The target is an aldoketomutase from the Terrabacteria group, possibly a single domain of it, with the sequence: MSFKMIHENYNVSDLDKSIKFYNDALDLHEVRRKTTDDFIIAYLSNDSSDFELELTWLKEHPQAYDLGECEFHLAFKADDYKAAHKKHEEMGCICFENPEMGIYFIEDPDGYWLEILP

The starting binder is a nanobody (VHH) of 116 residues: EVQLQASGGGLVQAGGSLRLSCAASRSSINYITIGWYRQAPGKQRELVASINGVDLTAYPDSVKGRFAISRDNAENTVYLQMNSLKPEDTAVYYCNTGRRPSLGFWGQGTQVTVSS

Here is the predicted structure of the unmutated complex.
Amino acid sequence: MSFKMIHENYNVSDLDKSIKFYNDALDLHEVRRKTTDDFIIAYLSNDSSDFELELTWLKEHPQAYDLGECEFHLAFKADDYKAAHKKHEEMGCICFENPEMGIYFIEDPDGYWLEILP
Amino acid sequence: EVQLQASGGGLVQAGGSLRLSCAASRSSINYITIGWYRQAPGKQRELVASINGVDLTAYPDSVKGRFAISRDNAENTVYLQMNSLKPEDTAVYYCNTGRRPSLGFWGQGTQVTVSS
């Protein structure tokens, strides 16, 4: 018996802004969408993985999400780490750098942390 | 890493106003959640305002309606407008990342003193 990791979900306050962020920062694009009167779920991915980032917008949650202690993150491997770092620096999304481990983190518009590794 | 420096504090009478500035250096803060915090003598540091990358804000009840946080990405600066100030607002004010501030940079802060 085996299990496959298939997606991670983030609730977001502005779906279009989040989709643009993930496209610009991480080369993710929308591959499918579920739309109802009360919510929209956009599923983002790229050509390198079956794994999807799920962005959920809730009509009745217009305020900022409380991410608690924010002691979680999703990791991405960059094929060109130096170029990625320069891009993310220019975007203004780098929130933490750990030079001893050779990694850094970026923050999405709602405050979710994404780890960037070489 | 981004470094954040608070300024603009001073002495003001109760009922007065002040605007604090949080200038970012070493990196842009376009998408970064920023928080304003304060610490009065003998008290723990507390969050008094936050703003995220979509400009949604949050405030504790003690300052809601009196304080307003805003962001100017062109100036790489976050502001805290403080109105209707009370003596209990007297504290050193700091700005830091609004997510995981223990990993952020506290700097020196700026003193706000509200006299009756």
């Amino acid at each position: 018996m085996s299990f496959k990791m298939i997606h991670e979900n983030y609730n977001v306050s502005d779906l279009d802004k989040s989709i643009k962020f993930y496209n610009d920062a991480l080369d993710l694009h929308e591959v499918r969408r579920k739309t109802t009167d009360d919510f929209i779920i956009a599923y983002l991915s790229n050509d390198s993985s079956d794994f999807e980032l799920e962005l959920t917008w809730l009509k009745e949650h217009p305020q900022a999400y409380d991410l608690g202690e924010c002691e979680f993150h999703l990791a991405f491997k960059a094929d060109d780490y130096k170029a990625a770092h320069k891009k993310h620096e220019e975007m203004g999304c780098i929130c933490f750098e750990n030079p001893e481990m050779g990694i850094y983190f970026i923050e999405d518009p709602d405050g979710y942390w994404l780890e960037i590794l070489p | 890493e981004v470094q954040l420096q608070a300024s603009g504090g001073g002495l003001v009478q109760a009922g007065g106003s002040l605007r604090l500035s949080c200038a970012a250096s070493r990196s842009s803060i376009n998408y970064i959640t920023i928080g304003w915090y304060r610490q009065a003598p003998g008290k723990q540091r507390e969050l008094v305002a936050s703003i995220n990358g979509v400009d949604l804000t949050a405030y504790p009840d003690s300052v809601k309606g009196r304080f307003a946080i805003s962001r100017d990405n062109a100036e790489n600066t976050v502001y805290l407008q403080m109105n209707s100030l009370k003596p209990e607002d007297t504290a050193v004010y700091y700005c830091n990342t609004g997510r995981r501030p223990s990993l952020g940079f506290w700097g020196q802060g700026t003193q706000v003193t509200v006299s009756s």

Residues are numbered sequentially along each chain, not by an antibody convention. All structures and changes in binding described here come from computation, not experiment.

In the starting complex, the nanobody's CDR1 lies against target Phe21, the stretch from Met91 to Cys95, and the strand residue Glu107. CDR2 meets the target's Pro109 loop, Lys17 on a helix, and the loop bearing Gln63 and Ala64. CDR3 covers a largely hydrophobic surface formed by target Leu67, Cys70, Phe96 and Trp113, and makes a salt bridge to Glu71.

## Variant 1: p.Ser28Ala

The CDR1 edit p.Ser28Ala gives a predicted gain and becomes the running best. Serine only grazes target Glu89, Met91 and Gly92, and alanine remains in light contact with Glu89 and Gly92. Shedding a hydroxyl that has no hydrogen-bond partner on the target may help, but the contacts offer no clear explanation.

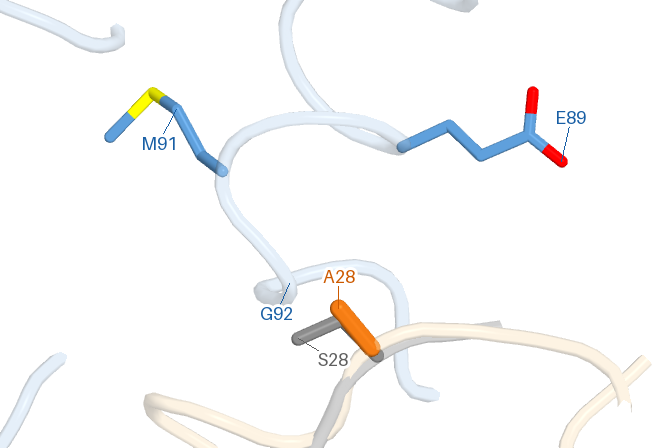
The p.Ser28Ala edit, with the old side chain in gray, the new one in orange, and target Glu89, Met91 and Gly92 in blue. The close-ups each come from a single predicted structure, whose polar contacts are dashed; the text follows the consensus of the predictions, so the two can differ.

## Variant 2: p.Asn52Leu

With p.Asn52Leu in CDR2, computed binding goes down sharply. Asparagine merely brushes target Ala64, Pro109 and Asp110, yet the leucine variant cannot be placed reliably on the target. The polar amide may support the shape of CDR2 in a way that a hydrocarbon side chain cannot.

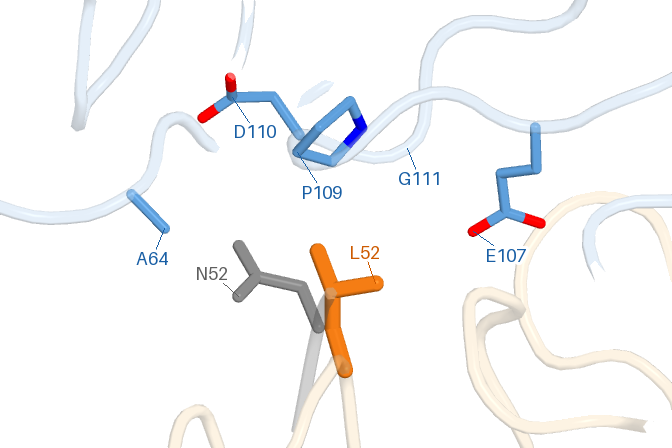
The p.Asn52Leu edit beside target Ala64, Pro109 and Asp110.

## Variant 3: p.Thr33Asn

The CDR1 edit p.Thr33Asn comes out far behind in the prediction. Like threonine, asparagine hydrogen-bonds to target Glu107 through backbone and side chain, and it also rests against that residue. Elsewhere, binder Arg99 gains a hydrogen bond to the backbone of target Tyr65, while binder Val54 loses its backbone bond to target Pro109. These shifts suggest a less favorable seating, though they hardly explain so large a loss.

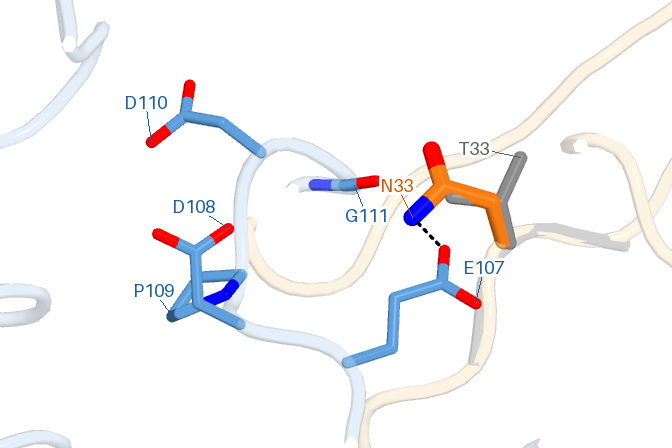
The p.Thr33Asn edit with target residues Glu107 through Gly111.

## Variant 4: p.Thr33Lys

At the same position, p.Thr33Lys causes a large predicted loss. Lysine could in principle pair with target Glu107, threonine's hydrogen-bond partner, but no dependable binding arrangement emerges. Together with the asparagine result, this suggests that threonine's compact, branched shape matters more than polarity or complementary charge alone.

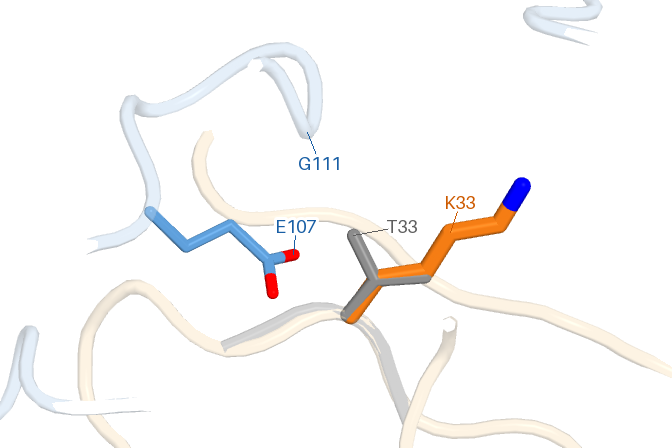
The p.Thr33Lys edit near target Glu107 and Gly111.

## Variant 5: p.Thr97Leu

Predicted affinity rises with p.Thr97Leu in CDR3, and the edit is carried forward alongside p.Ser28Ala. Threonine makes no lasting contact with the target, whereas leucine reaches target Trp113. The longer, nonpolar side chain probably helps bury an indole ring that other CDR3 residues already partly cover.

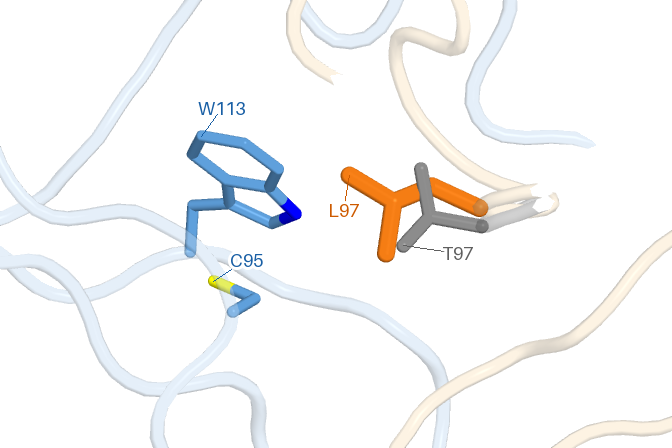
The p.Thr97Leu edit with target Cys95 and Trp113.

## Variant 6: p.Leu103Gly

Further along CDR3, p.Leu103Gly is predicted to impair binding. Leucine lies against target Phe96 and Trp113, while glycine holds no stable contact. Binder Ile32 also loses its packing against target Cys95, although binder Arg100 gains a hydrogen bond to the backbone of target Cys70. That bond apparently cannot make up for the lost hydrophobic cover.

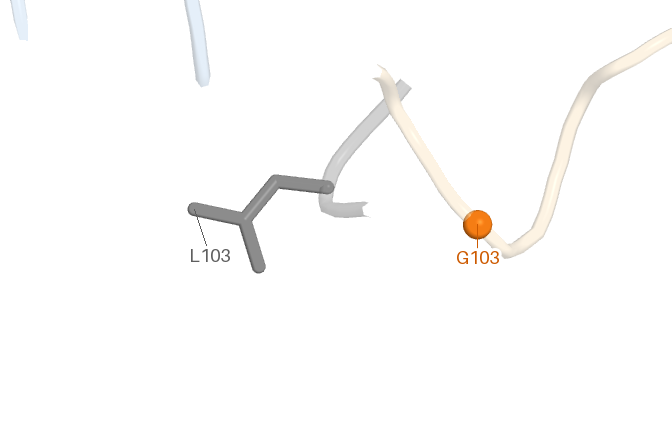
The p.Leu103Gly edit, with the old binder superimposed on the new pose and no target residue near enough to draw.

## Variant 7: p.Arg99His

The CDR3 edit p.Arg99His leaves computed binding about level and is not kept. Histidine preserves arginine's packing against target Leu67, Cys70 and Gly111, but gives up the Trp113 contact and the hydrogen bond to the Asp110 backbone. The shared packing may therefore matter more here than arginine's reach or charge.

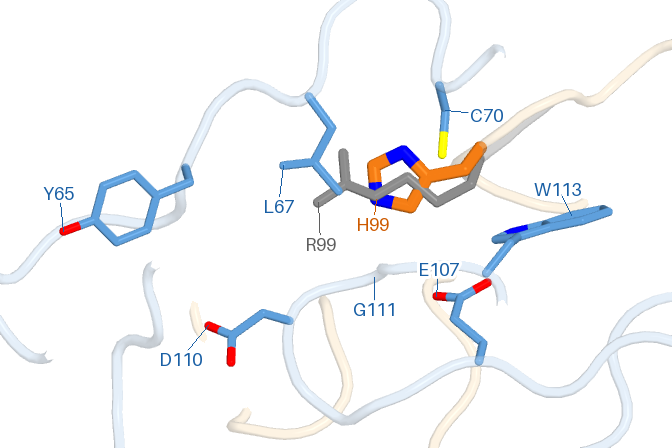
The p.Arg99His edit among target Leu67, Cys70, Asp110, Gly111 and Trp113.

## Variant 8: p.Gly53Leu

Predicted affinity falls steeply with p.Gly53Leu in CDR2. In the running best, the glycine backbone hydrogen-bonds to target Lys17 and to the backbone of target Pro109. With leucine, the nanobody's placement becomes uncertain, perhaps because so close an approach leaves little room for a side chain.

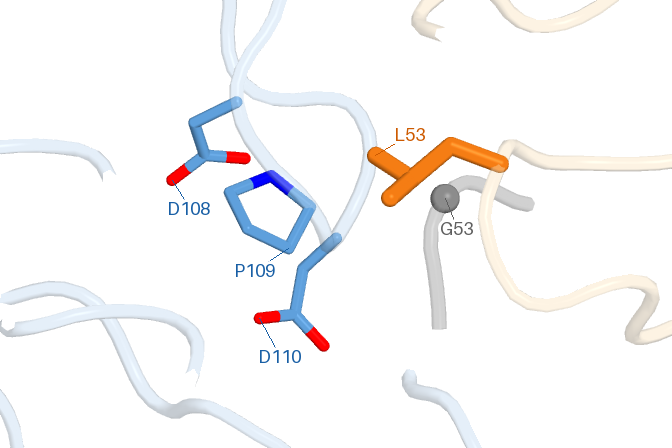
The p.Gly53Leu edit beside target Asp108, Pro109 and Asp110.

## Variant 9: p.Asn30Asp

In CDR1, p.Asn30Asp makes little difference to the prediction, so the running best stands. Aspartate keeps the main-chain hydrogen bond with target Gly92 but, lacking an amide donor, loses asparagine's bond to the backbone of target Met91. That side-chain bond seems to contribute little.

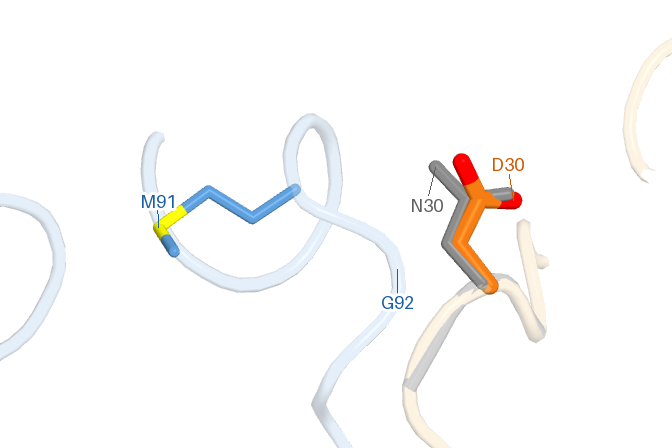
The p.Asn30Asp edit with target Met91 and Gly92.

## Variant 10: p.Gly53Trp

The CDR2 edit p.Gly53Trp is predicted to impair binding severely. Where glycine bonds through its backbone to target Lys17 and Pro109, tryptophan yields no convincing complex. Its rigid indole probably prevents the loop from approaching the target closely.

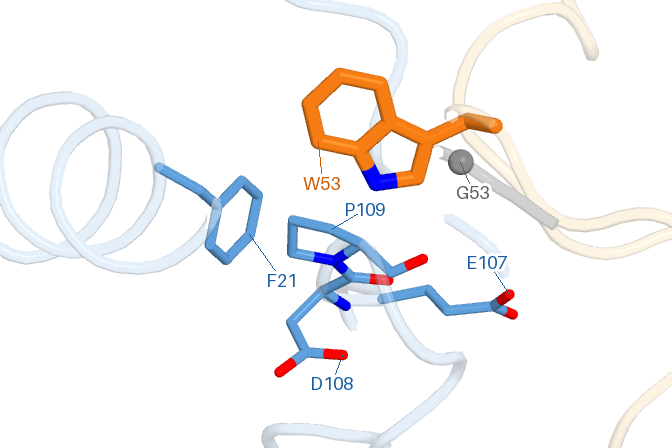
The p.Gly53Trp edit near target Phe21, Glu107, Asp108 and Pro109.

## Variant 11: p.Gly53Ala

With p.Gly53Ala, the design comes out behind in the prediction. Alanine retains the backbone bond with target Pro109 and packs against it, and binder Tyr31 gains contact with target Gly92, but the bond to target Lys17 disappears. Even a methyl group seems to carry a cost, whether by crowding or by restricting the loop's backbone angles.

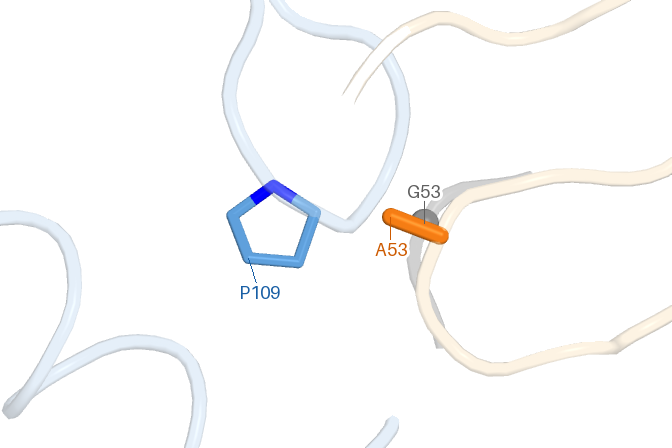
The p.Gly53Ala edit next to target Pro109.

## Variant 12: p.Val54Leu

Computed binding goes up with the CDR2 edit p.Val54Leu, which joins p.Ser28Ala + p.Thr97Leu in the running best. Valine touches target Lys17 and forms a backbone bond with Pro109. Leucine gives up that bond but spreads across target Ser13, Asp14, Lys17 and Pro109. Meanwhile, binder Tyr31 gains packing against target Gly92, and binder Leu56 loses contact with target Gln63. Broader coverage, including the nonpolar parts of the lysine and proline, plausibly outweighs the losses.

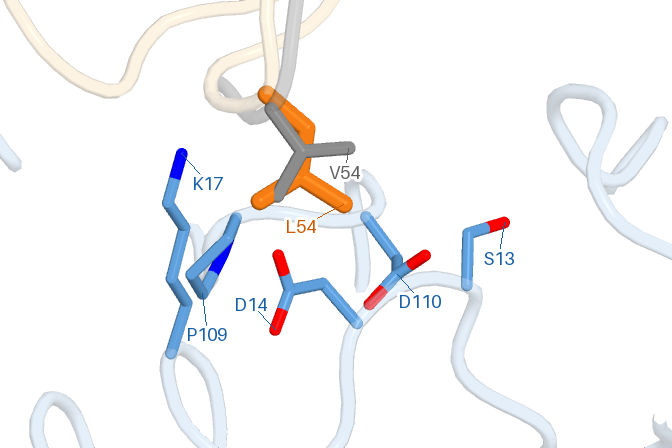
The p.Val54Leu edit with target Ser13, Asp14, Lys17 and Pro109.

## Variant 13: p.Gly53Phe

A large predicted loss follows p.Gly53Phe, next to the newly installed leucine. Phenylalanine lies against target Pro109, but glycine's backbone bond to that residue is gone, as is the packing of binder Tyr31 against target Gly92. The ring appears to make its contact at the expense of a close main-chain fit.

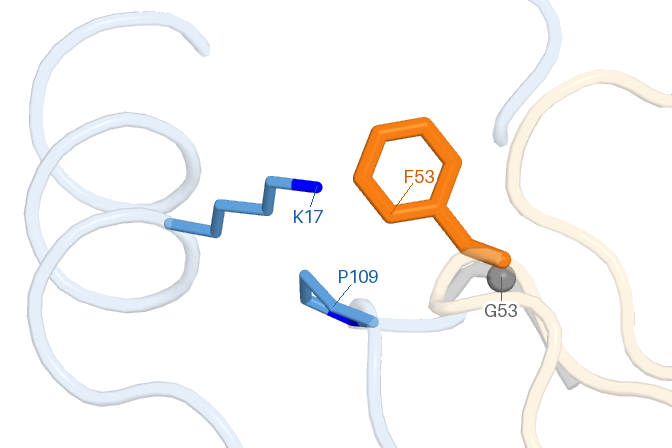
The p.Gly53Phe edit near target Lys17 and Pro109.

## Variant 14: p.Tyr31Arg

Predicted affinity falls with p.Tyr31Arg in CDR1. Arginine keeps tyrosine's contacts with target Met91, Gly92 and Cys93 and adds a hydrogen bond to the Met91 backbone, but loses Phe21 and Pro109. Binder Ile32 gains packing against target Glu107, while binder Asn30 loses its backbone bond to target Gly92. A flexible, charged chain probably fills this hydrophobic patch less well than an aromatic ring.

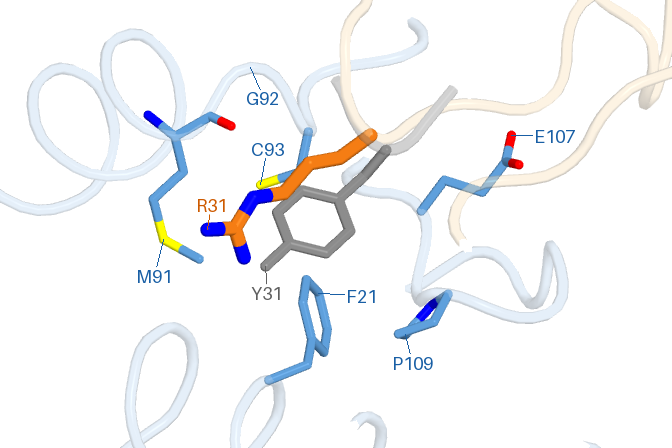
The p.Tyr31Arg edit among target Phe21, Met91, Gly92, Cys93 and Pro109.

## Variant 15: p.Tyr31Asn

The edit p.Tyr31Asn also sends computed binding down. Asparagine hydrogen-bonds to the backbones of target Met91 and Gly92 but reproduces none of tyrosine's packing. Binder Ile32 again picks up target Glu107, and binder Asn30 loses its bonds to target Met91 and Gly92. Both replacements point to the ring's packing as the useful feature.

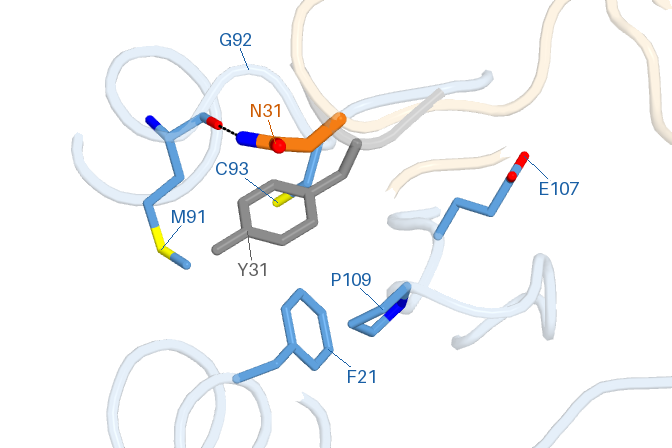
The p.Tyr31Asn edit with target Phe21, Met91, Gly92, Cys93 and Pro109.

## Variant 16: p.Asn30Tyr

The neighboring edit p.Asn30Tyr is roughly neutral in the prediction and is not carried forward. Tyrosine trades the hydrogen bond to the target Met91 backbone for packing against Met91 and Gly92, while the main-chain bond with Gly92 persists. As with aspartate, the position seems to contribute chiefly through its backbone.

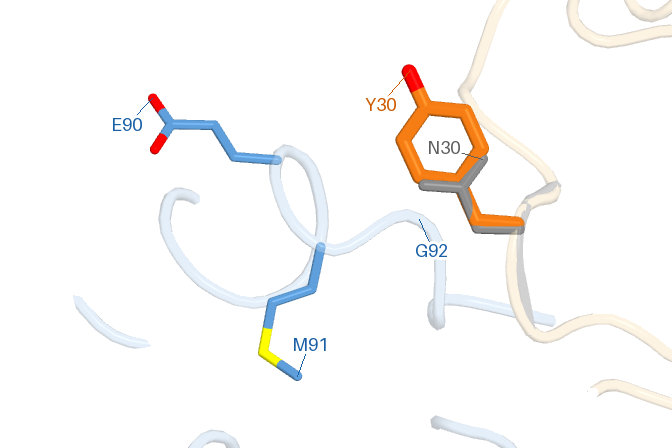
The p.Asn30Tyr edit beside target Glu90, Met91 and Gly92.

## Variant 17: p.Gly53Asp

In CDR2, p.Gly53Asp comes out far behind in the prediction. Glycine's backbone bond with target Pro109 gives way to a complex with no well-defined arrangement. Repulsion from target Asp108 and Asp110 may contribute, but uncharged replacements also lose, so the likelier common cause is having a side chain at all.

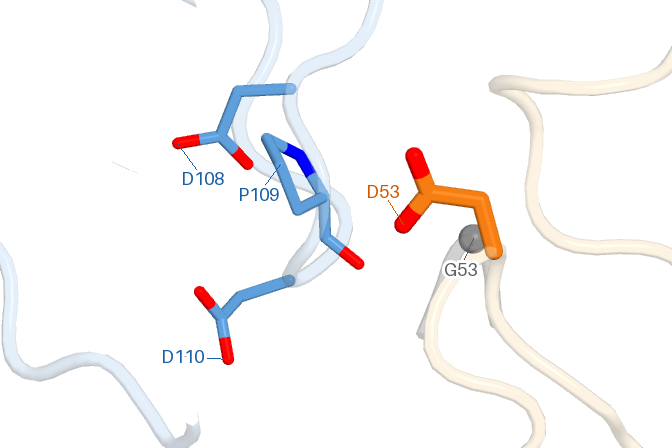
The p.Gly53Asp edit with target Asp108, Pro109 and Asp110.

## Variant 18: p.Asn52Val

The CDR2 edit p.Asn52Val produces a steep fall in predicted affinity. Valine presses against target Asp110, which asparagine only skims, and binder Leu56 gains contact with target Ser13. However, binder Gly53 and Asn30 lose their hydrogen bonds to target Pro109 and Met91, respectively, and binder Tyr31 no longer packs against target Gly92. As with leucine, a nonpolar residue here may distort CDR2, with effects that reach CDR1.

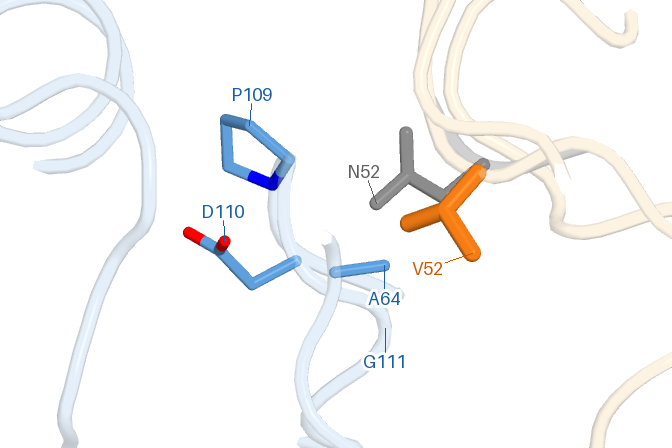
The p.Asn52Val edit near target Ala64, Pro109, Asp110 and Gly111.

## The final design and what the target favors

The best design overall is p.Ser28Ala + p.Val54Leu + p.Thr97Leu, which has a confidently modelled interface and comes out far ahead of the start in the prediction.

Its sequence is: EVQLQASGGGLVQAGGSLRLSCAASRSAINYITIGWYRQAPGKQRELVASINGLDLTAYPDSVKGRFAISRDNAENTVYLQMNSLKPEDTAVYYCNLGRRPSLGFWGQGTQVTVSS

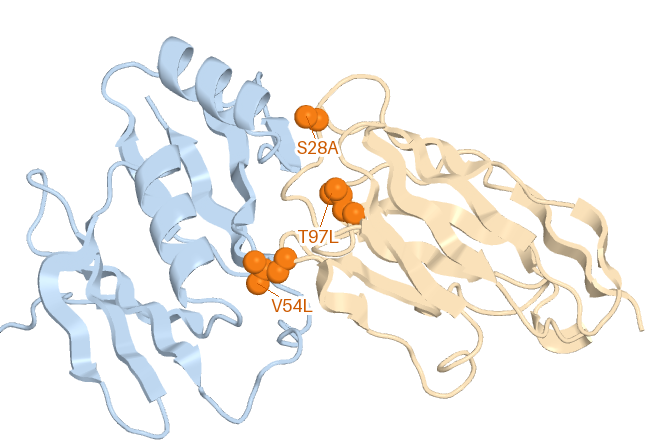
The whole final complex, with the target in pale blue, the binder in pale orange, and the side chains that differ from the start as orange spheres.

The predictions favor hydrophobic coverage from all three binder loops. In CDR1, the aromatic Tyr31 suits the patch around target Phe21, Met91 and Pro109, with binder Ile32 against target Cys93 and Cys95. In CDR2, leucine at position 54 covers more of the surface around target Lys17 than valine does. In CDR3, leucines at 97 and 103 shield target Trp113, the latter also reaching Phe96. Binder Arg100 adds a salt bridge to target Glu71, although no variant tests its importance.

Near the target stretch from Glu107 to Asp110, the predictions favor keeping the binder's small residues: threonine at 33 to hydrogen-bond with target Glu107, asparagine at 52, and glycine at 53 for a close backbone approach to target Pro109. Binder positions 30 and 99 tolerate the replacements tried, and alanine is preferred to serine at the peripheral position 28. The changes to avoid, on the computed evidence, are longer side chains at 33, aliphatic ones at 52, any side chain at 53, and edits that strip packing from 31 or 103.